Interviewer: The target is a GYD domain superfamily protein from the PVC group: MSSFLMLGKYSSESIKEMNPHRTDKAIGLIRELDGEVHSIYALLGEYDLAMLVDLSDNEKAMKASLGLSLLTGISFKTLPAVNVDDFDKIIGEM

The starting design is a nanobody, numbered sequentially rather than by an antibody scheme: DVQLVESGGGLVQPGGSLRLSCAASESNNDRVFTAWYRQGPGEQRELVAVILRSGMTNYADSVKGRFTISRDNAKNMVYLLMSNLRPEDTAVYYCNRDGKPPWGQGTQVTVSS

Modelled complex:
């Protein structure tokens, strides 16, 4: 399992379709990809949404980004991520 | 190798209906989502509808209430039922699974009086 930070921006069309079930749809899609959603935050600033998810590989992350965009109309920037403890372990071994 | 075949397009009068079919050589359950796209003359490809393996759907605003995406998992088919067709629905329609190649050849829908 690898971690991904998914940063979303609403479009004018996706704002019109805002409803409380959108979170359930996002969780459902990640689980369809055999992943897990750790957290979802509404943001102020350049992005409107952040999701931290675990997925098995980059192909799953690409499907998640595209599938969520198709399902919700939100455009996502998806960033591979590692836990900072794991990152510190990697640099400590250099 | 997966093959995708779109069918069911044709010439129809405004207000008419068509059902498009998407056939694939793999099971519907082997992919997470299937989406229909369309590309009109001189236009960029746009999303029309999506259906997930779970059965969840979404539609472009321009087709909501007129188009219905559905599936038959026994036949490994995904359908797009288009009702109350308008001239602006004229396009080549493509289906795609999980956003991956191959893309099919598409099927032409022409709405003209």
């Amino acid at each position: 399992m690898s971690s991904f930070l998914m940063l979303g921006k609403y479009s004018s069309e996706s704002i019109k379709e805002m409803n409380p079930h959108r979170t359930d749809k996002a969780i459902g899609l990640i689980r369809e990809l055999d992943g897990e959603v750790h957290s979802i935050y509404a943001l102020l600033g350049e992005y409107d949404l952040a999701m931290l998810v675990d997925l098995s590989d980059n192909e799953k992350a690409m499907k998640a980004s595209l599938g969520l965009s198709l399902l919700t109309g939100i455009s996502f920037k998806t960033l591979p991520a590692v836990n900072v403890d794991d990152f510190d372990k990697i640099i400590g071994e250099m | 190798d997966v093959q995708l075949v779109e069918s069911g397009g044709g010439l129809v009068q405004p207000g008419g209906s068509l059902r498009l079919s998407c056939a694939a050589s793999e099971s519907n359950n082997d992919r997470v989502f299937t989406a229909w796209y369309r590309q009109g003359p001189g236009e960029q490809r746009e999303l029309v509808a999506v259906i997930l393996r779970s059965g969840m759907t979404n539609y472009a605003d321009s087709v909501k209430g007129r188009f219905t995406i559905s599936r038959d998992n026994a036949k490994n088919m995904v359908y797009l039922l288009m009702s109350n067709l308008r001239p602006e629905d004229t396009a080549v329609y493509y289906c795609n699974r999980d956003g991956k190649p191959p893309w099919g050849q598409g099927t032409q829908v022409t709405v003209s009086s």

How does it sit?

Designer: Every structure and outcome here is computed, not measured. The binder lies against the target's helices, with Phe33, Tyr37, Leu47 and Val50 gathered around target Leu70. Its CDR2 loop reaches target Lys25, Leu29, Glu32 and Leu71, while CDR3 faces target Glu59 and Lys63.

Interviewer: Is the variant with V32T and A35D, both in CDR1, predicted to bind better?

Designer: No, predicted worse. Binder Val32 packs against target Glu32 and Leu33, and Ala35 grazes target Leu70. The variant has no reliable pose. Added polarity beside those leucines may be costly, but I can't separate the two replacements.

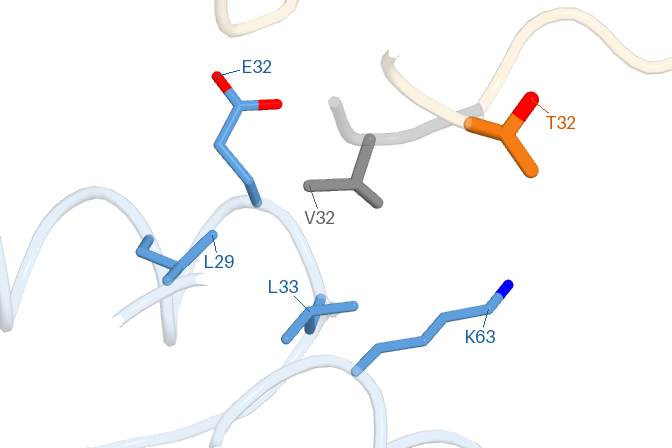
V32T near target Leu29, Glu32, Leu33 and Lys63, with the old side chain gray, the new one orange and target residues blue. The close-ups each come from a single predicted structure, whose polar contacts are dashed; the text goes by what most predictions agree on, which may be fewer bonds.

Interviewer: What does K100E in CDR3 do to binding?

Designer: Improvement, as predicted. Binder Lys100 forms a salt bridge with target Glu59 but sits near the like-charged Lys63. Glutamate reverses this, packing and pairing with Lys63 while lying near Glu59. Satisfying Lys63 apparently matters more. This becomes the working design.

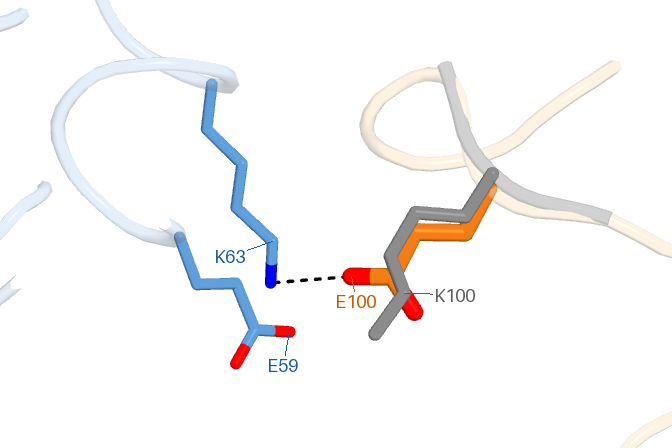
K100E with target Glu59 and Lys63.

Interviewer: Should I prioritize L52P with S54G in CDR2?

Designer: No, predicted binding falls sharply. Binder Leu52 rests on target Leu29 and Leu71, while Ser54 only brushes Glu32. No dependable pose emerges. Proline restricts the backbone and glycine loosens it, so the loop may change shape.

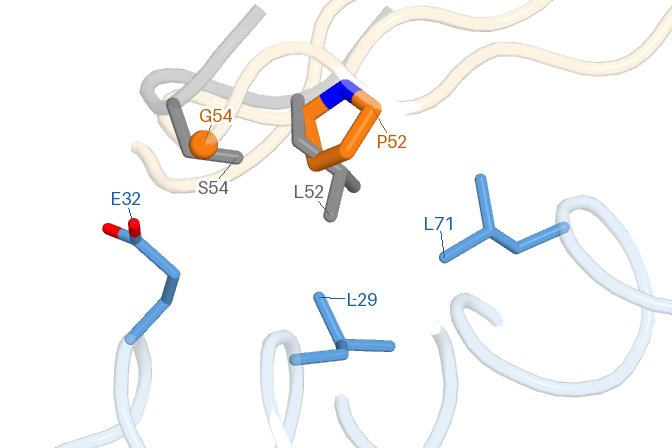
L52P and S54G with target Leu29, Glu32 and Leu71.

Interviewer: Is V32S with N58L a help, a hindrance or neither?

Designer: A major hindrance in the model, which leaves the pose uncertain. Serine offers less of Val32's nonpolar packing. In CDR2, Asn58 hydrogen-bonds to the backbone of target Leu70 and Leu71, which a leucine side chain cannot do. Either loss could matter.

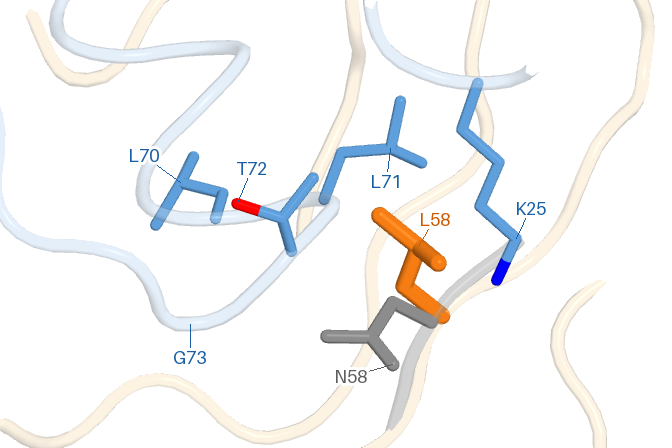
N58L near target Leu70, Leu71 and Thr72.

Interviewer: Do V50K and G99F make a better predicted binder?

Designer: No, far worse. Val50 in CDR2 sits against target Leu70, and Gly99 in CDR3 just reaches target Leu66. The variant finds no convincing placement, perhaps because it brings both charge and bulk to a nonpolar surface.

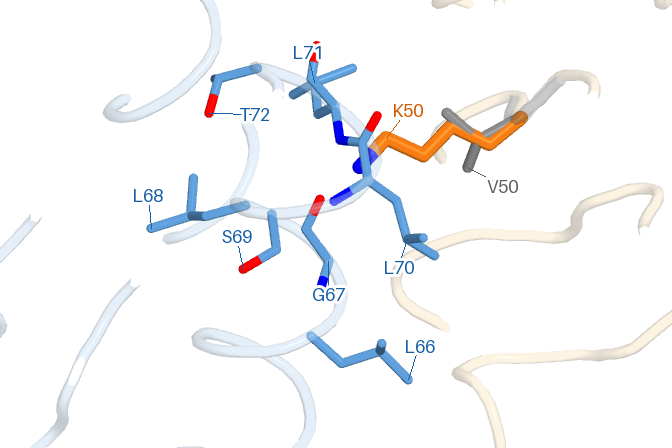
V50K near target Leu66, Leu70 and Leu71.

Interviewer: How would you sum up the effect of A35S?

Designer: Essentially none is predicted. Serine skims target Leu70 just as alanine does, so a small hydroxyl seems tolerated there. The working design keeps alanine.

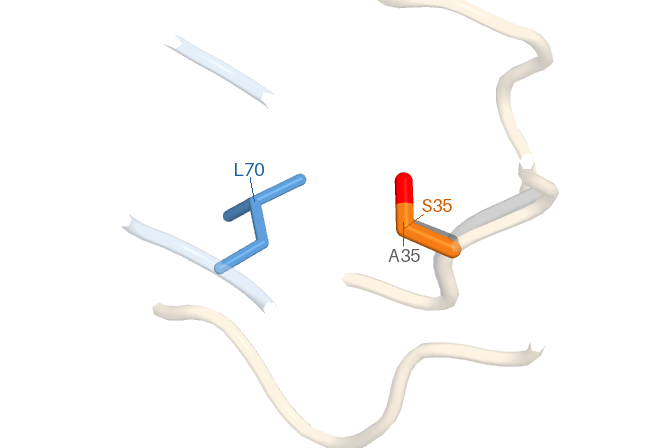
A35S with target Leu70.

Interviewer: Does V50T with R53F deserve priority?

Designer: No, expected binding drops steeply, with no trustworthy pose. Threonine puts a hydroxyl where Val50 meets target Leu70. Phenylalanine cannot supply binder Arg53's salt bridge to target Glu32 or its hydrogen bond to that residue's backbone. Their shares of the loss are unknown.

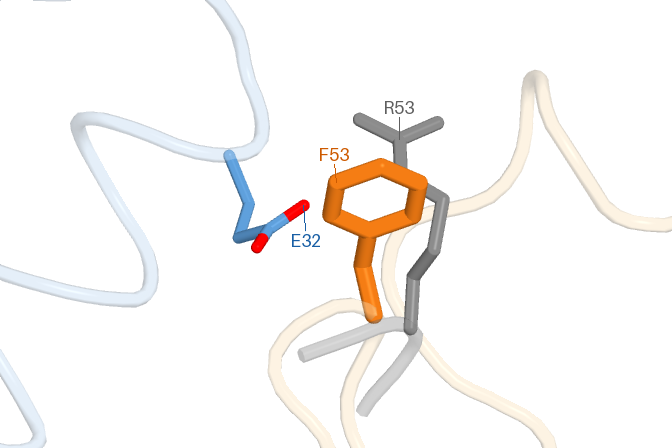
R53F with target Glu32.

Interviewer: What is your verdict on V50R?

Designer: A predicted hindrance. This replacement alone unsettles the pose. I infer that the spot against target Leu70 suits compact, nonpolar valine better than a long, charged side chain.

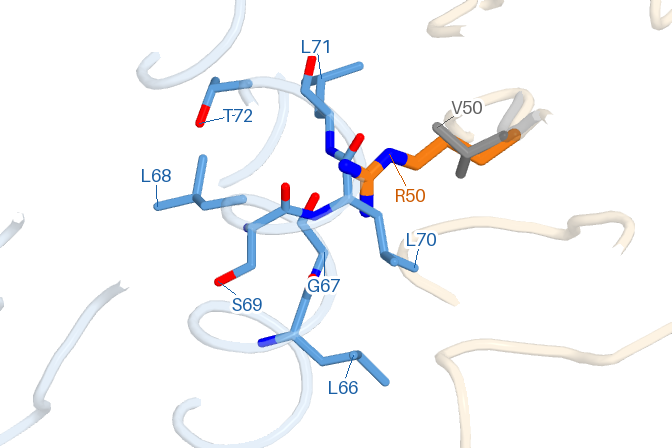
V50R near target Leu66, Leu70 and Leu71.

Interviewer: Does F33S with L52I come out as the better binder?

Designer: No, it is predicted much worse and has no settled pose. Binder Phe33 covers target Leu66, Gly67 and Leu70, a patch serine is too small to span. Isoleucine also reshapes the side chain facing target Leu29 and Leu71. Losing the ring is a plausible cause, though it isn't isolated.

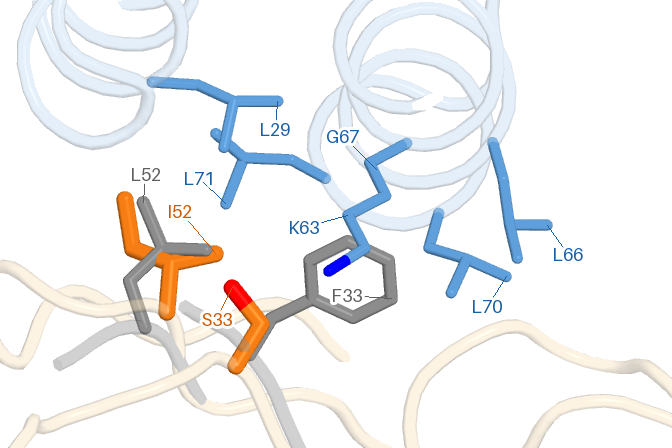
F33S and L52I with target Leu29, Leu66, Gly67, Leu70 and Leu71.

Interviewer: Briefly, what follows from V32F with G99A?

Designer: Decline, a large one by prediction. Both replacements add volume, where Val32 meets target Glu32 and Leu33 and where Gly99 approaches Leu66. Crowding is possible, but the pose is too uncertain to tell.

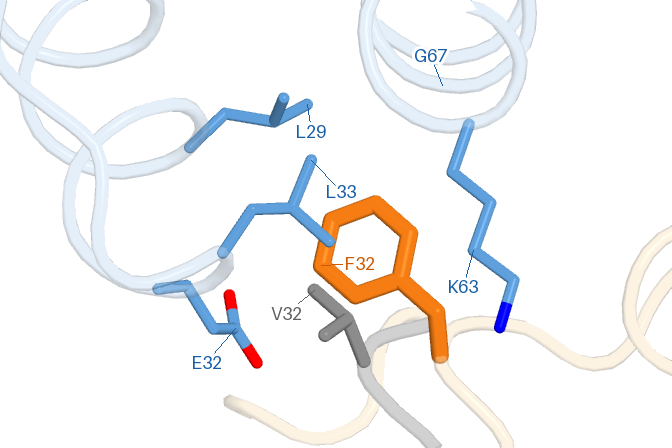
V32F near target Leu29, Glu32, Leu33 and Lys63.

Interviewer: Should L52Y be high on my list?

Designer: No, modelled binding falls a long way, and no clear pose remains. Binder Leu52 fits against target Leu29 and Leu71, where tyrosine's rigid ring and hydroxyl probably have too little room.

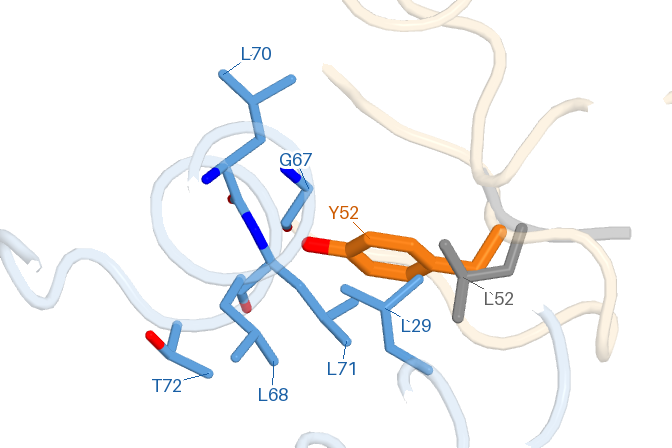
L52Y near target Leu29, Leu70 and Leu71.

Interviewer: Does V50H with D98N help, hinder or neither?

Designer: It hinders severely in the prediction, giving no reliable pose. Histidine is larger and more polar than the valine on target Leu70. Asparagine removes the charge that lets Asp98, in CDR3, form a salt bridge with target Lys63. Both could contribute.

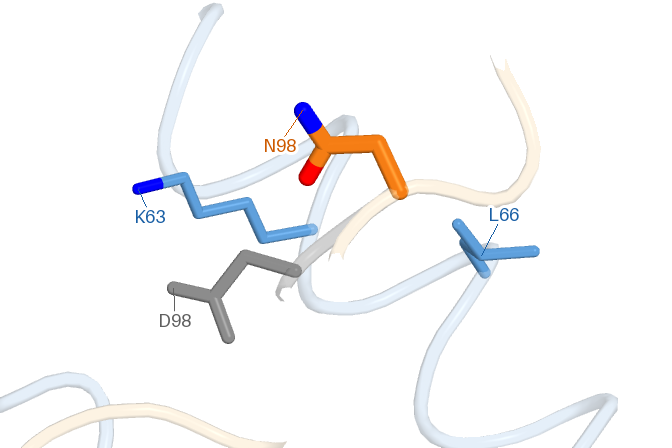
D98N with target Lys63 and Leu66.

Interviewer: Is the variant with M56I and D98E predicted to bind better?

Designer: Yes, predicted better. In CDR2, Met56 packs on target Lys25 and Gly28, and isoleucine keeps the Lys25 contact. Glu98 preserves the packing and salt bridge with target Lys63. A stiffer side chain at 56 or a longer reach at 98 might help, but the contacts don't settle it. Both join the working design.

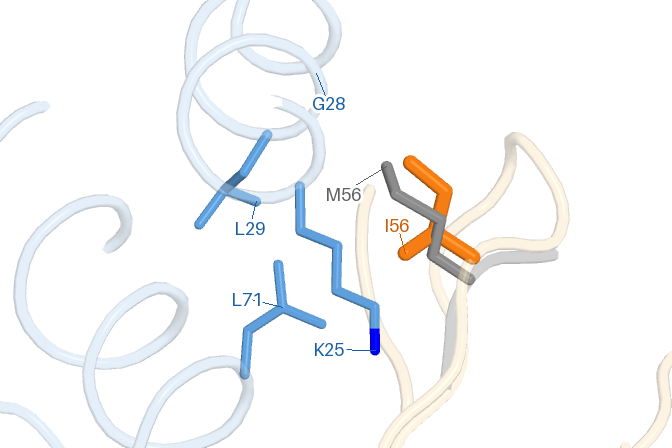
M56I with target Lys25, Gly28, Leu29 and Leu71.

Interviewer: What verdict describes T57N with P101E?

Designer: Improvement, computationally. Binder Asn57 keeps threonine's backbone hydrogen bond to target Lys25. Position 101 in CDR3 has no steady target contact before or after, and binder Arg53 loses its salt bridge to Glu32. These contacts don't explain the gain, but both replacements carry forward.

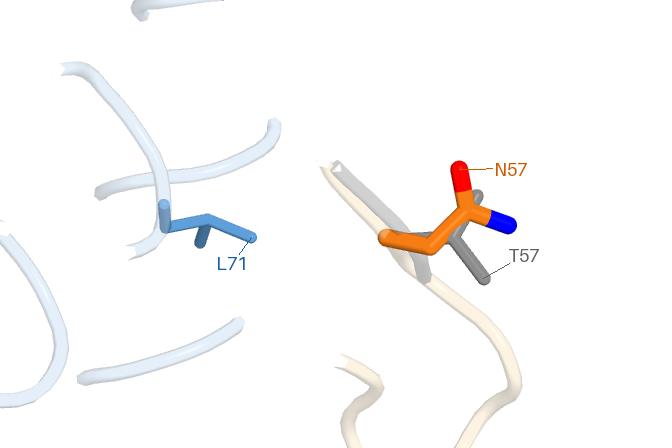
T57N with target Leu71.

Interviewer: Should I favor V32T with G99L?

Designer: No, predicted binding falls. Binder Thr32 still meets target Leu33 but loses valine's contact with Glu32, while Leu99 now packs on target Leu66. Binder Phe33 loses the contacts it has by now with Leu29 and Lys63, and Arg31 no longer sits near the like-charged Lys63. The lost packing seems to outweigh the gains.

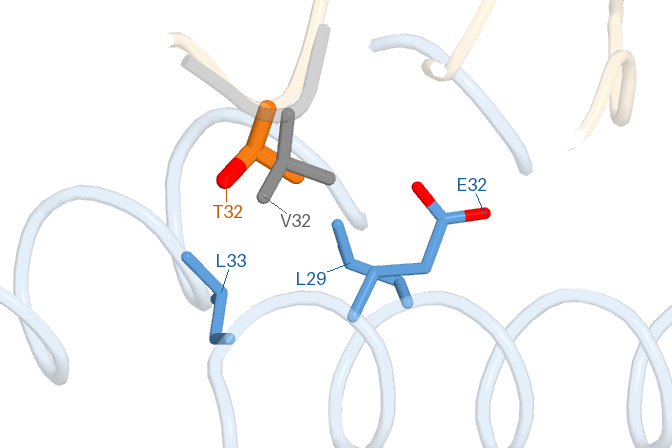
V32T with target Leu29, Glu32 and Leu33.

Interviewer: Is L52V a help or a hindrance, or neither?

Designer: Neither, really, in the model. Valine meets target Leu29, Glu32 and Leu71, as leucine does in the working design. Binder Arg53 regains its salt bridge to Glu32, while Ser54 trades hydrogen bonds to that residue for packing. A smaller aliphatic side chain seems sufficient, but Leu52 stays.

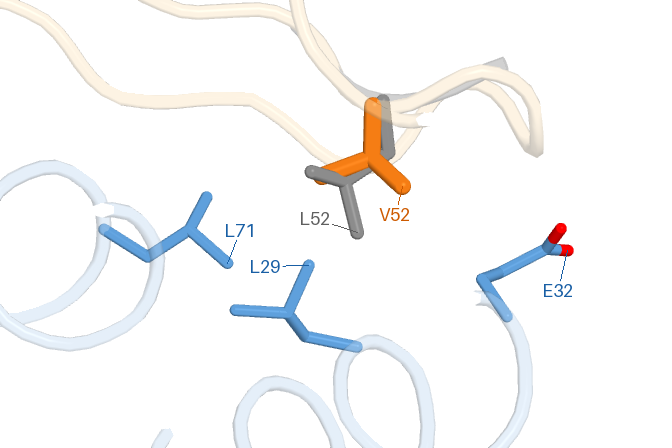
L52V with target Leu29, Glu32 and Leu71.

Interviewer: Is L52P on its own predicted to make the better binder?

Designer: No, far worse, with no credible pose in place of leucine's three contacts. Since valine is tolerated, smaller size alone is an unlikely cause. Proline's constrained backbone probably distorts CDR2, which could also account for the earlier result with S54G.

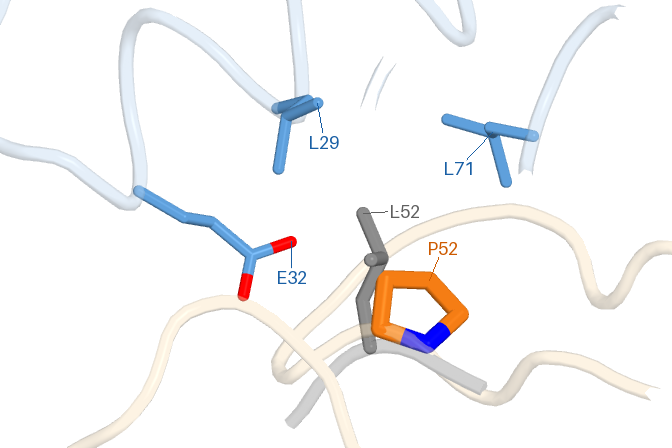
L52P with target Leu29, Glu32 and Leu71.

Interviewer: Which design is best overall?

Designer: The one carrying M56I, T57N, D98E, K100E and P101E. It is predicted to bind far better than the start, with a confidently modelled interface: DVQLVESGGGLVQPGGSLRLSCAASESNNDRVFTAWYRQGPGEQRELVAVILRSGINNYADSVKGRFTISRDNAKNMVYLLMSNLRPEDTAVYYCNREGEEPWGQGTQVTVSS

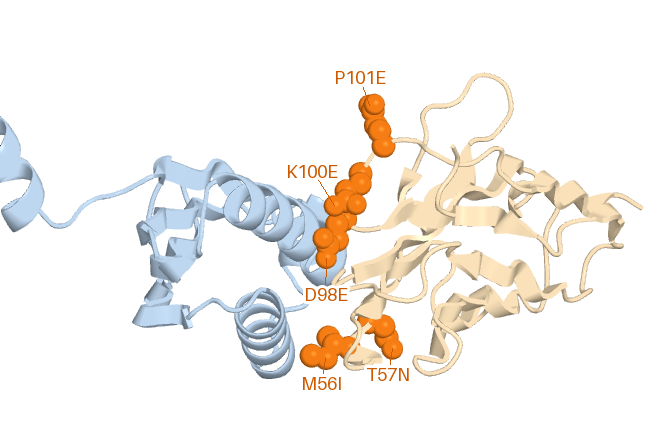
The whole final complex, with the target pale blue, the binder pale orange and side chains that differ from the start as orange spheres.

Interviewer: What does this target want from a binder?

Designer: The predictions favor a close nonpolar fit over its helical leucines. Binder Phe33, Tyr37, Leu47 and Val50 surround target Leu70, leucine or valine at 52 spans Leu29 and Leu71, and Val32 covers Leu33. Polar anchors complete the fit: binder Asn58 bonds to the backbone of Leu70 and Leu71, Ser54 to Glu32, and the backbone at 57 to Lys25, against which Ile56 packs. Target Lys63 favors acidic partners at binder positions 98 and 100.

The predictions argue against arginine at 50 and proline or tyrosine at 52. Evidence from paired replacements, which is less certain, also discourages other polar residues at 50, polarity or bulk at 32, charge at 35, enlarging Gly99, and giving up Phe33, Arg53, Asn58 or the negative charge at 98.